Engineer: The target is a GDP-mannose pyrophosphatase from Spirochaetota, possibly a single domain of it. The site is a helix and its neighbouring loops, and the binder is an 84-residue minibinder.

Target sequence: MVAGDGNGGRKWIEISTRKVYECNVFSVLERESQGPDGRIGRFSLMRAQDWAVIVPYVRTDAGTSFLMVRQYRHGAEELSLEFPGGVVEHGEEPSHAAARELAEETGWVSDRILHAGTVFPNPAIQDNHFHVFVALDAKPAVDRHLDQNEIIDAYLVSADEVRSRIGEGELKHALMVTALYLADRLVGSLKA

Starting binder: GPPPKAQFGKLAMLHIKMRQADGAGDDARARALTNEFMDILDALNANPDLTGEQRRKVGFYQRMVQTLARQSPRMRRFYEAYNQ

Computed backbone of the complex, before any changes:
Amino acid sequence: MVAGDGNGGRKWIEISTRKVYECNVFSVLERESQGPDGRIGRFSLMRAQDWAVIVPYVRTDAGTSFLMVRQYRHGAEELSLEFPGGVVEHGEEPSHAAARELAEETGWVSDRILHAGTVFPNPAIQDNHFHVFVALDAKPAVDRHLDQNEIIDAYLVSADEVRSRIGEGELKHALMVTALYLADRLVGSLKA
Amino acid sequence: GPPPKAQFGKLAMLHIKMRQADGAGDDARARALTNEFMDILDALNANPDLTGEQRRKVGFYQRMVQTLARQSPRMRRFYEAYNQ
Repeated sequence: MVAGDGNGGRKWIEISTRKVYECNVFSVLERESQGPDGRIGRFSLMRAQDWAVIVPYVRTDAGTSFLMVRQYRHGAEELSLEFPGGVVEHGEEPSHAAARELAEETGWVSDRILHAGTVFPNPAIQDNHFHVFVALDAKPAVDRHLDQNEIIDAYLVSADEVRSRIGEGELKHALMVTALYLADRLVGSLKA
Repeated sequence: GPPPKAQFGKLAMLHIKMRQADGAGDDARARALTNEFMDILDALNANPDLTGEQRRKVGFYQRMVQTLARQSPRMRRFYEAYNQ
């Protein structure tokens, strides 16, 4: 494309859309659209429910820690250290999903959950939003002694360690990098 | 009744509201929220169609309310009153 032709940044017009694949977690669409210069394009798109994540701040004697979970991610074929989160269910508020996922994945809760931001995971092909929340002063909601038959695979990790190693090792999930940025920005603004 | 997935989200949020009402000393609200939480747990326990994973989640929420009742005399009173 020759720069400066005046067509950049303008919307395309949908001509047709059809679903070409569906599973329990997403569907794939094939869309034909007409560009502002009249050219017809064909695009593969993914329709999915929104996602929510919650960044849980925990004060310890050694300073601030994040409460994190470790998961095997089939797509990357690697273990991933992540903030708690998951799919926003139909009819569910994103903040409720964040609270639910924190409780169910870690056994922890917070009386103060704040929205840090909402972004697109991948606007080139996906139509869903990623909602980031902060849980201030997160604390256990279940007695570990009473939970001997339930395995909660959650880890307190130094916030300084997470900040210094984000993008490395098991901390390579792009949306967790984004979540950390938005969470720290929000929490930093509360001190101002 | 409502699907189990929707009810677990509601239980999580009710638990937060119960903790907030308890912290505020709002007896009427804390009692009403406890009753609503327990009604949902009872309905889930009676549901024959729960998967094994969903049954384990019901157990988790049961332990959450039991833990809150152990930690707070106000919440213990309302939990015990519901179960009488």

Analyst: Every structure and outcome here is a computational prediction, and none comes from an assay. The binder faces the site with its first and third helices. Each mutant is compared with the parent sequence, meaning the best design so far.

Engineer: Does F60W hurt binding?

Analyst: Yes, it is predicted to hurt badly. The binder's Phe60, on helix 3, rests against the target's Ala103, Glu104, Gly107, Val142 and Glu150. With tryptophan there, the binder has no reliable placement, perhaps because the larger ring cannot fit.

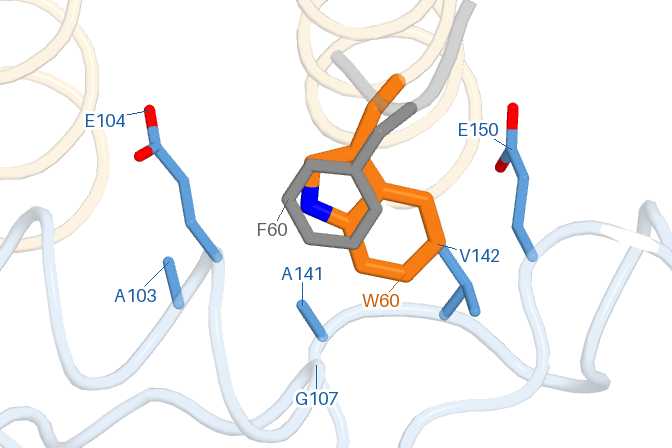
F60W near target Ala103, Glu104, Val142 and Glu150, with the old side chain gray, the new one orange and target residues blue. These views use one predicted model apiece and draw its polar contacts as dashes; the description keeps to bonds found in a majority of the models.

Engineer: For R19E+F60A, which way does binding move?

Analyst: Sharply downward in the prediction, with no convincing bound arrangement. The binder's Arg19, on helix 1, forms a salt bridge with target Asp111, which glutamate would probably repel. Alanine at 60 also removes the ring's contact surface, so either mutation could be responsible.

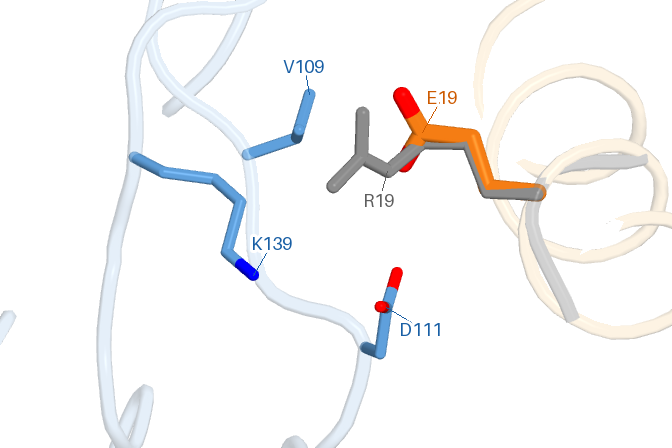
R19E, overlaid on the parent's pose, with target Val109, Asp111 and Lys139.

Engineer: Would ordering I16V+F60L give me a better binder than I have now?

Analyst: Yes, a far better one is predicted, and it becomes the parent sequence. On helix 1, Ile16 only grazes the target's Ala99, Ser110 and Ile113, whereas the shorter valine settles against Asp111. Leu60 keeps just the contact with target Glu104. The binder's Met13 gains target Ser95, while its Met64 loses Val142. Smaller side chains may let the helices seat better, but this mutant alone cannot say which matters.

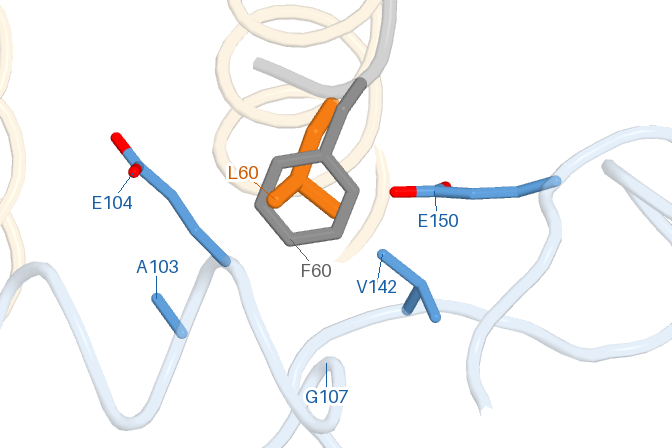
F60L with target Ala103, Glu104, Gly107, Val142 and Glu150.

Engineer: Does G9S hurt binding?

Analyst: Yes, predicted binding weakens. Gly9, on binder helix 1, lies at the edge of contact with the target's Glu92, His96 and Arg100. Serine adds a hydrogen bond to Glu92, but the binder's Phe8, Ala12 and Met13 lose contact with target Arg100, Ala99 and Ser95, respectively. Even a small side chain seems to displace this stretch of helix.

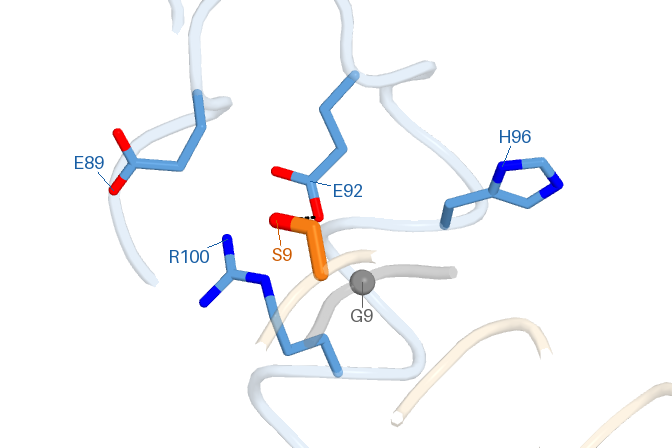
G9S with target Glu89, Glu92, His96 and Arg100.

Engineer: And the direction for G9L?

Analyst: Downward, with a large computed loss. Leucine reaches the target's Glu89 and Arg100, yet the same neighbouring contacts disappear, despite new polar ones elsewhere. Since polar and nonpolar replacements both lose, the likely issue is room. Gly9 stays.

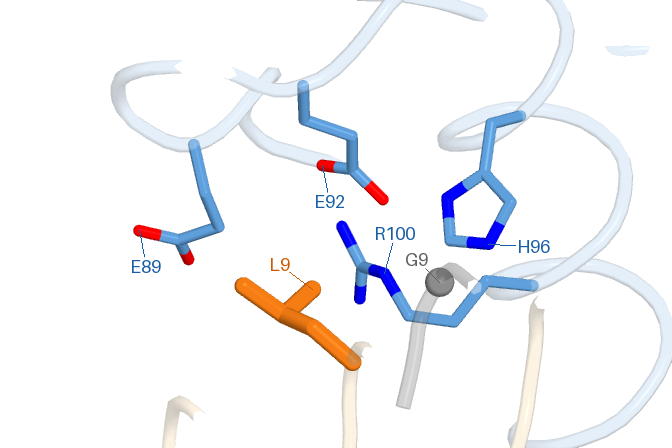
G9L with target Glu89, Glu92, His96 and Arg100.

Engineer: Would P4V+F8G be a better binder to order?

Analyst: No, an equivalent one is expected, so the parent sequence stands. Both positions are on helix 1, and neither proline nor valine at 4 touches the target steadily. Glycine at 8 gives up the ring's packing against target Arg100, while the binder's Lys5 gains contact with that arginine and a salt bridge to Glu89, which may compensate.

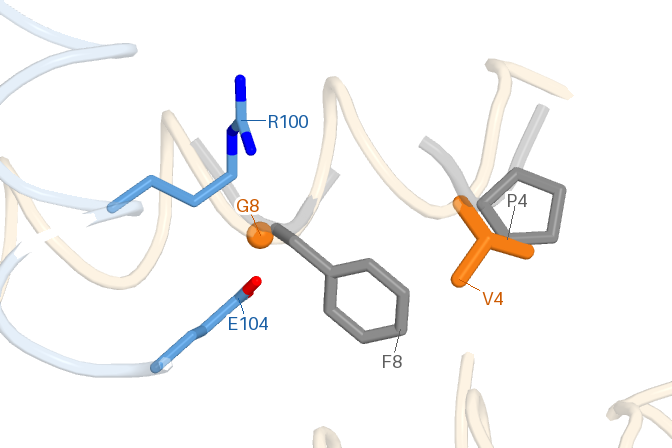
P4V+F8G with target Arg100 and Glu104.

Engineer: Does L60F hurt binding?

Analyst: No, predicted binding is essentially unchanged, and Leu60 stays. The restored ring adds the target's Ala103, Gly107 and Val142 to its Glu104 contact, while binder Arg19 loses its salt bridge. This mutant differs from the start only by I16V, so valine appears to account for the earlier large gain.

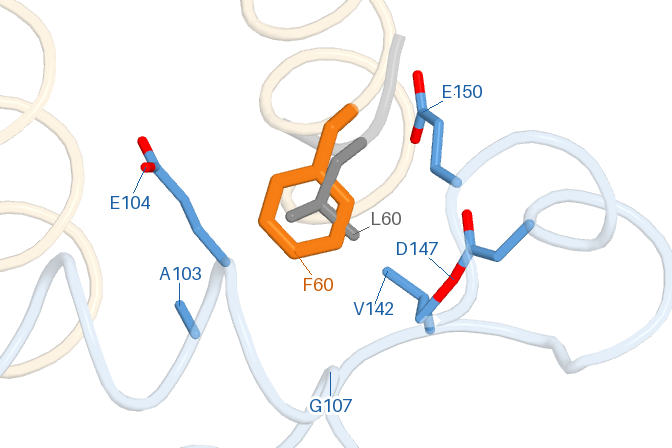
L60F with target Ala103, Glu104, Gly107 and Val142.

Engineer: Which way does R19A move binding?

Analyst: Neither way appreciably, as modelled. The binder's Arg19 lies along target Val109 and Lys139 and pairs with Asp111, whereas alanine hardly reaches Asp111. Losing the salt bridge may be offset by removing a positive charge beside Lys139. The parent sequence keeps arginine.

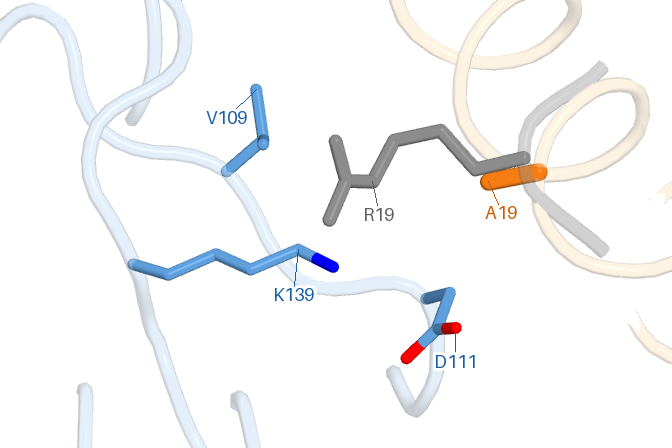
R19A with target Val109, Asp111 and Lys139.

Engineer: Would ordering V16I+T67I get me a better binder?

Analyst: No, a far worse one is predicted. Thr67, on binder helix 3, touches the target's Ala141, Val142 and Asp143 and hydrogen bonds to the Asp143 backbone. Isoleucine lacks the hydroxyl and keeps only Val142. Ile16 contacts target Asp111 and Ile113, but binder Met13 loses Ser95. Undoing the helpful valine plausibly contributes, though the two effects are not separated.

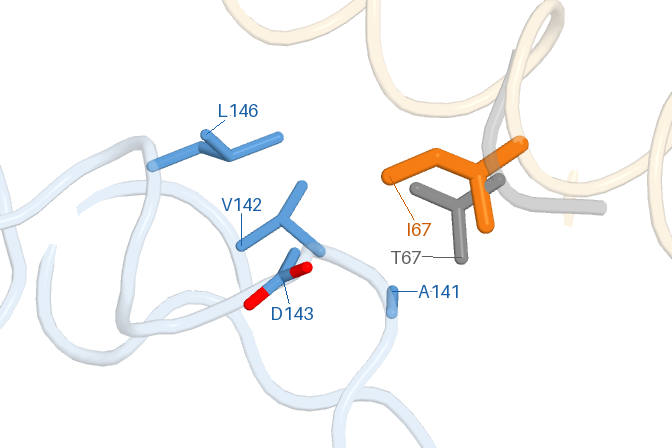
T67I with target Ala141, Val142, Asp143 and Leu146.

Engineer: Does F8W hurt binding?

Analyst: No, it is predicted to help, and Trp8 joins the parent sequence. Like phenylalanine, it lies against target Arg100, and the binder's Ala6 now meets the target's Gly91 and Glu92. A broader aromatic face generally suits an arginine partner, which may explain the gain along with the added loop contacts.

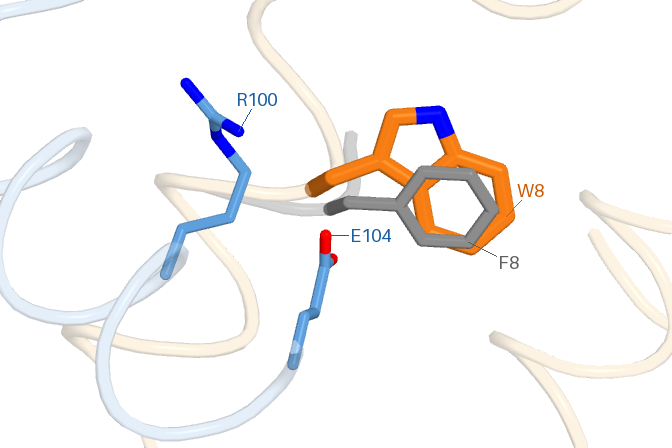
F8W with target Arg100 and Glu104.

Engineer: For K5R, what is the direction of any change?

Analyst: There is no clear shift in predicted binding. Lys5, early in binder helix 1, already touches target Glu89, and arginine adds a salt bridge to it. Such pairs often yield little where water competes for the charges, as it may here. Lys5 is retained.

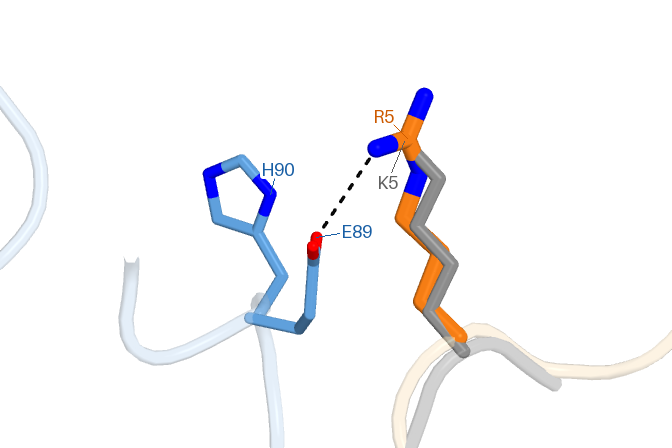
K5R with target Glu89 and His90.

Engineer: Would A12D+M64W give me a better binder?

Analyst: No, it is predicted to be far worse, with no dependable docking. The binder's Ala12, on helix 1, sits against target Ala99 and Arg100, and its Met64, on helix 3, against Ala103 and Ala141. Aspartate could bury a charge and tryptophan could overcrowd those alanines, but neither can be singled out.

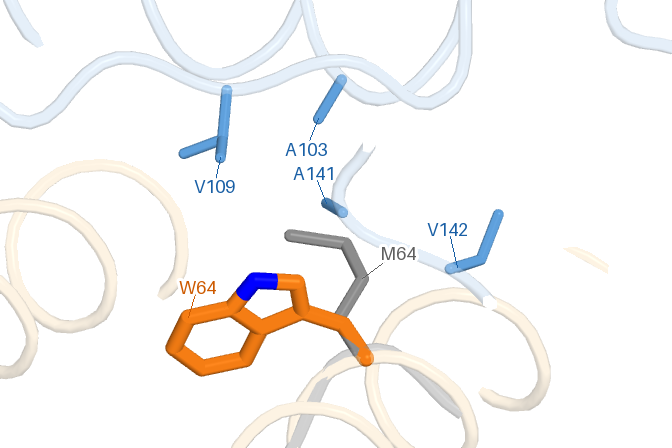
M64W, overlaid on the parent's pose, with target Ala103, Val109, Ala141 and Val142.

Engineer: Is K57H harmful to binding?

Analyst: No, computed binding is about the same, and Lys57 stays. This helix 3 lysine forms a salt bridge with target Glu104. Histidine keeps the contact without the bridge, while binder Lys5 gains one to target Glu89. The original pair seems either dispensable or compensated.

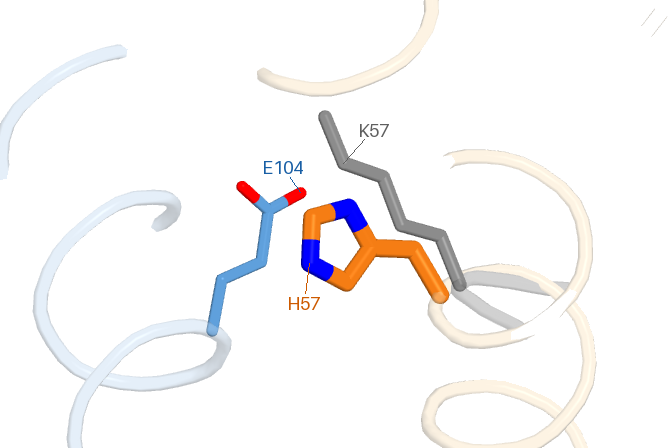
K57H with target Glu104.

Engineer: Which direction does H15F+R19A take?

Analyst: Steeply downward in the prediction, leaving the binder's position uncertain. His15 and Arg19, a turn apart on helix 1, both lean on target Val109. R19A alone is tolerated in an earlier parent, so suspicion falls on the larger, nonpolar Phe15 or on changing both together.

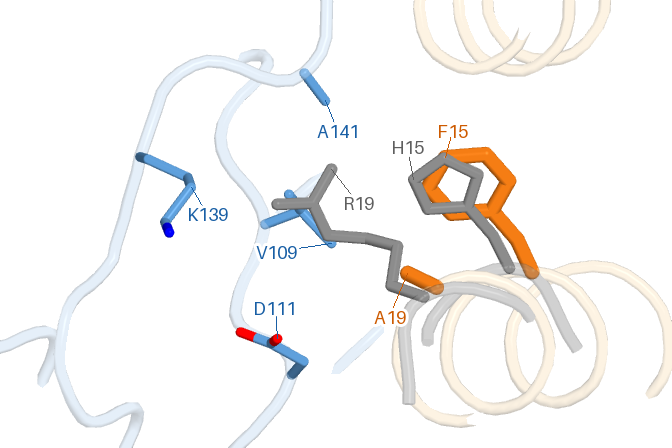
H15F+R19A, overlaid on the parent's pose, with target Val109, Asp111 and Lys139.

Engineer: Would ordering M13R improve on what I have?

Analyst: No, a much worse binder is expected. Met13, on helix 1, fits against the target's Ser95 and His96. Arginine keeps only His96, and binder Ala6 loses target Gly91 and Glu92. A longer, charged side chain probably sits poorly here and unsettles the start of the helix.

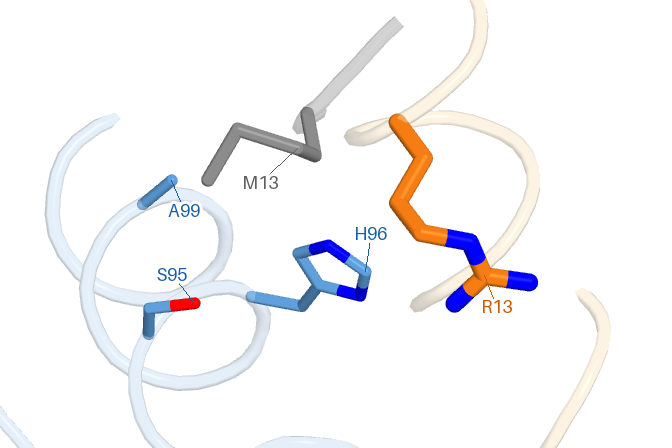
M13R with target Ser95, His96 and Ala99.

Engineer: Does W8R hurt binding?

Analyst: No, it helps in the prediction, and this mutant becomes the parent sequence. Arg8 trades packing against target Arg100 for a salt bridge with Glu104. The binder's Pro3 gains target Glu89 and its Lys5 gains Arg100, while its Ala6 loses Gly91 and its Thr67 loses the backbone hydrogen bond. The gains apparently outweigh both these losses and the repulsion from bringing Arg8 and Lys5 near Arg100.

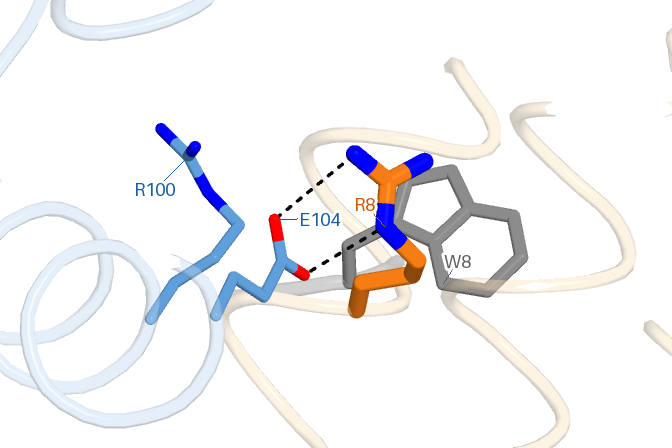
W8R with target Arg100 and Glu104.

Engineer: For R63Q, which way does binding go?

Analyst: It stays about level, as computed, so Arg63 remains. On helix 3, this arginine touches target Leu146 and forms a salt bridge with Glu150, whereas glutamine only brushes Val142 and Asp147. The contacts do not explain why that loss costs so little.

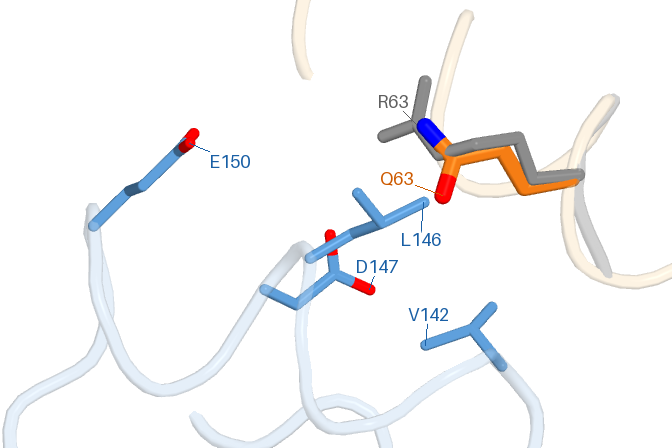
R63Q with target Val142, Leu146, Asp147 and Glu150.

Engineer: Which design is best overall?

Analyst: The one carrying F8R+I16V+F60L relative to the start. Its predicted binding is far better than the starting binder's, and its interface is modelled with confidence.

Final binder: GPPPKAQRGKLAMLHVKMRQADGAGDDARARALTNEFMDILDALNANPDLTGEQRRKVGLYQRMVQTLARQSPRMRRFYEAYNQ

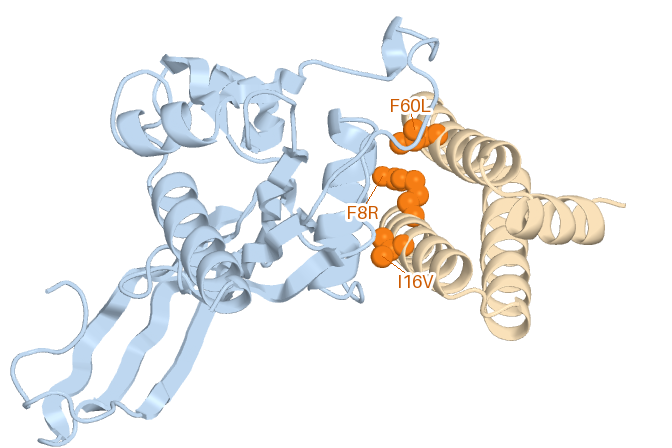
The final complex, with the target pale blue, the binder pale orange and side chains that differ from the start as orange spheres.

Engineer: What does this target want from a binder?

Analyst: The predictions favor a closely seated helix 1: glycine at 9, methionine at 13 against target Ser95 and His96, and valine rather than isoleucine at 16 beside Asp111. At binder position 8, tryptophan against target Arg100 improves on phenylalanine, and arginine reaching Glu104 does better still. On helix 3, position 60 accepts leucine or phenylalanine near target Ala103 and Glu104.

They also favor keeping the binder's small Ala12, polar His15, flexible Met64 and hydroxyl-bearing Thr67, though that evidence comes only from paired mutations. Its Gln20 and Tyr61 hydrogen bond to the target's Asp111 backbone and Glu104, respectively, but are never varied. Individual salt bridges from binder positions 5, 19, 57 and 63 appear to matter little. The changes to avoid are serine or leucine at 9, arginine at 13 and tryptophan at 60, and a new contact deserves caution whenever it costs the neighbouring residues their fit.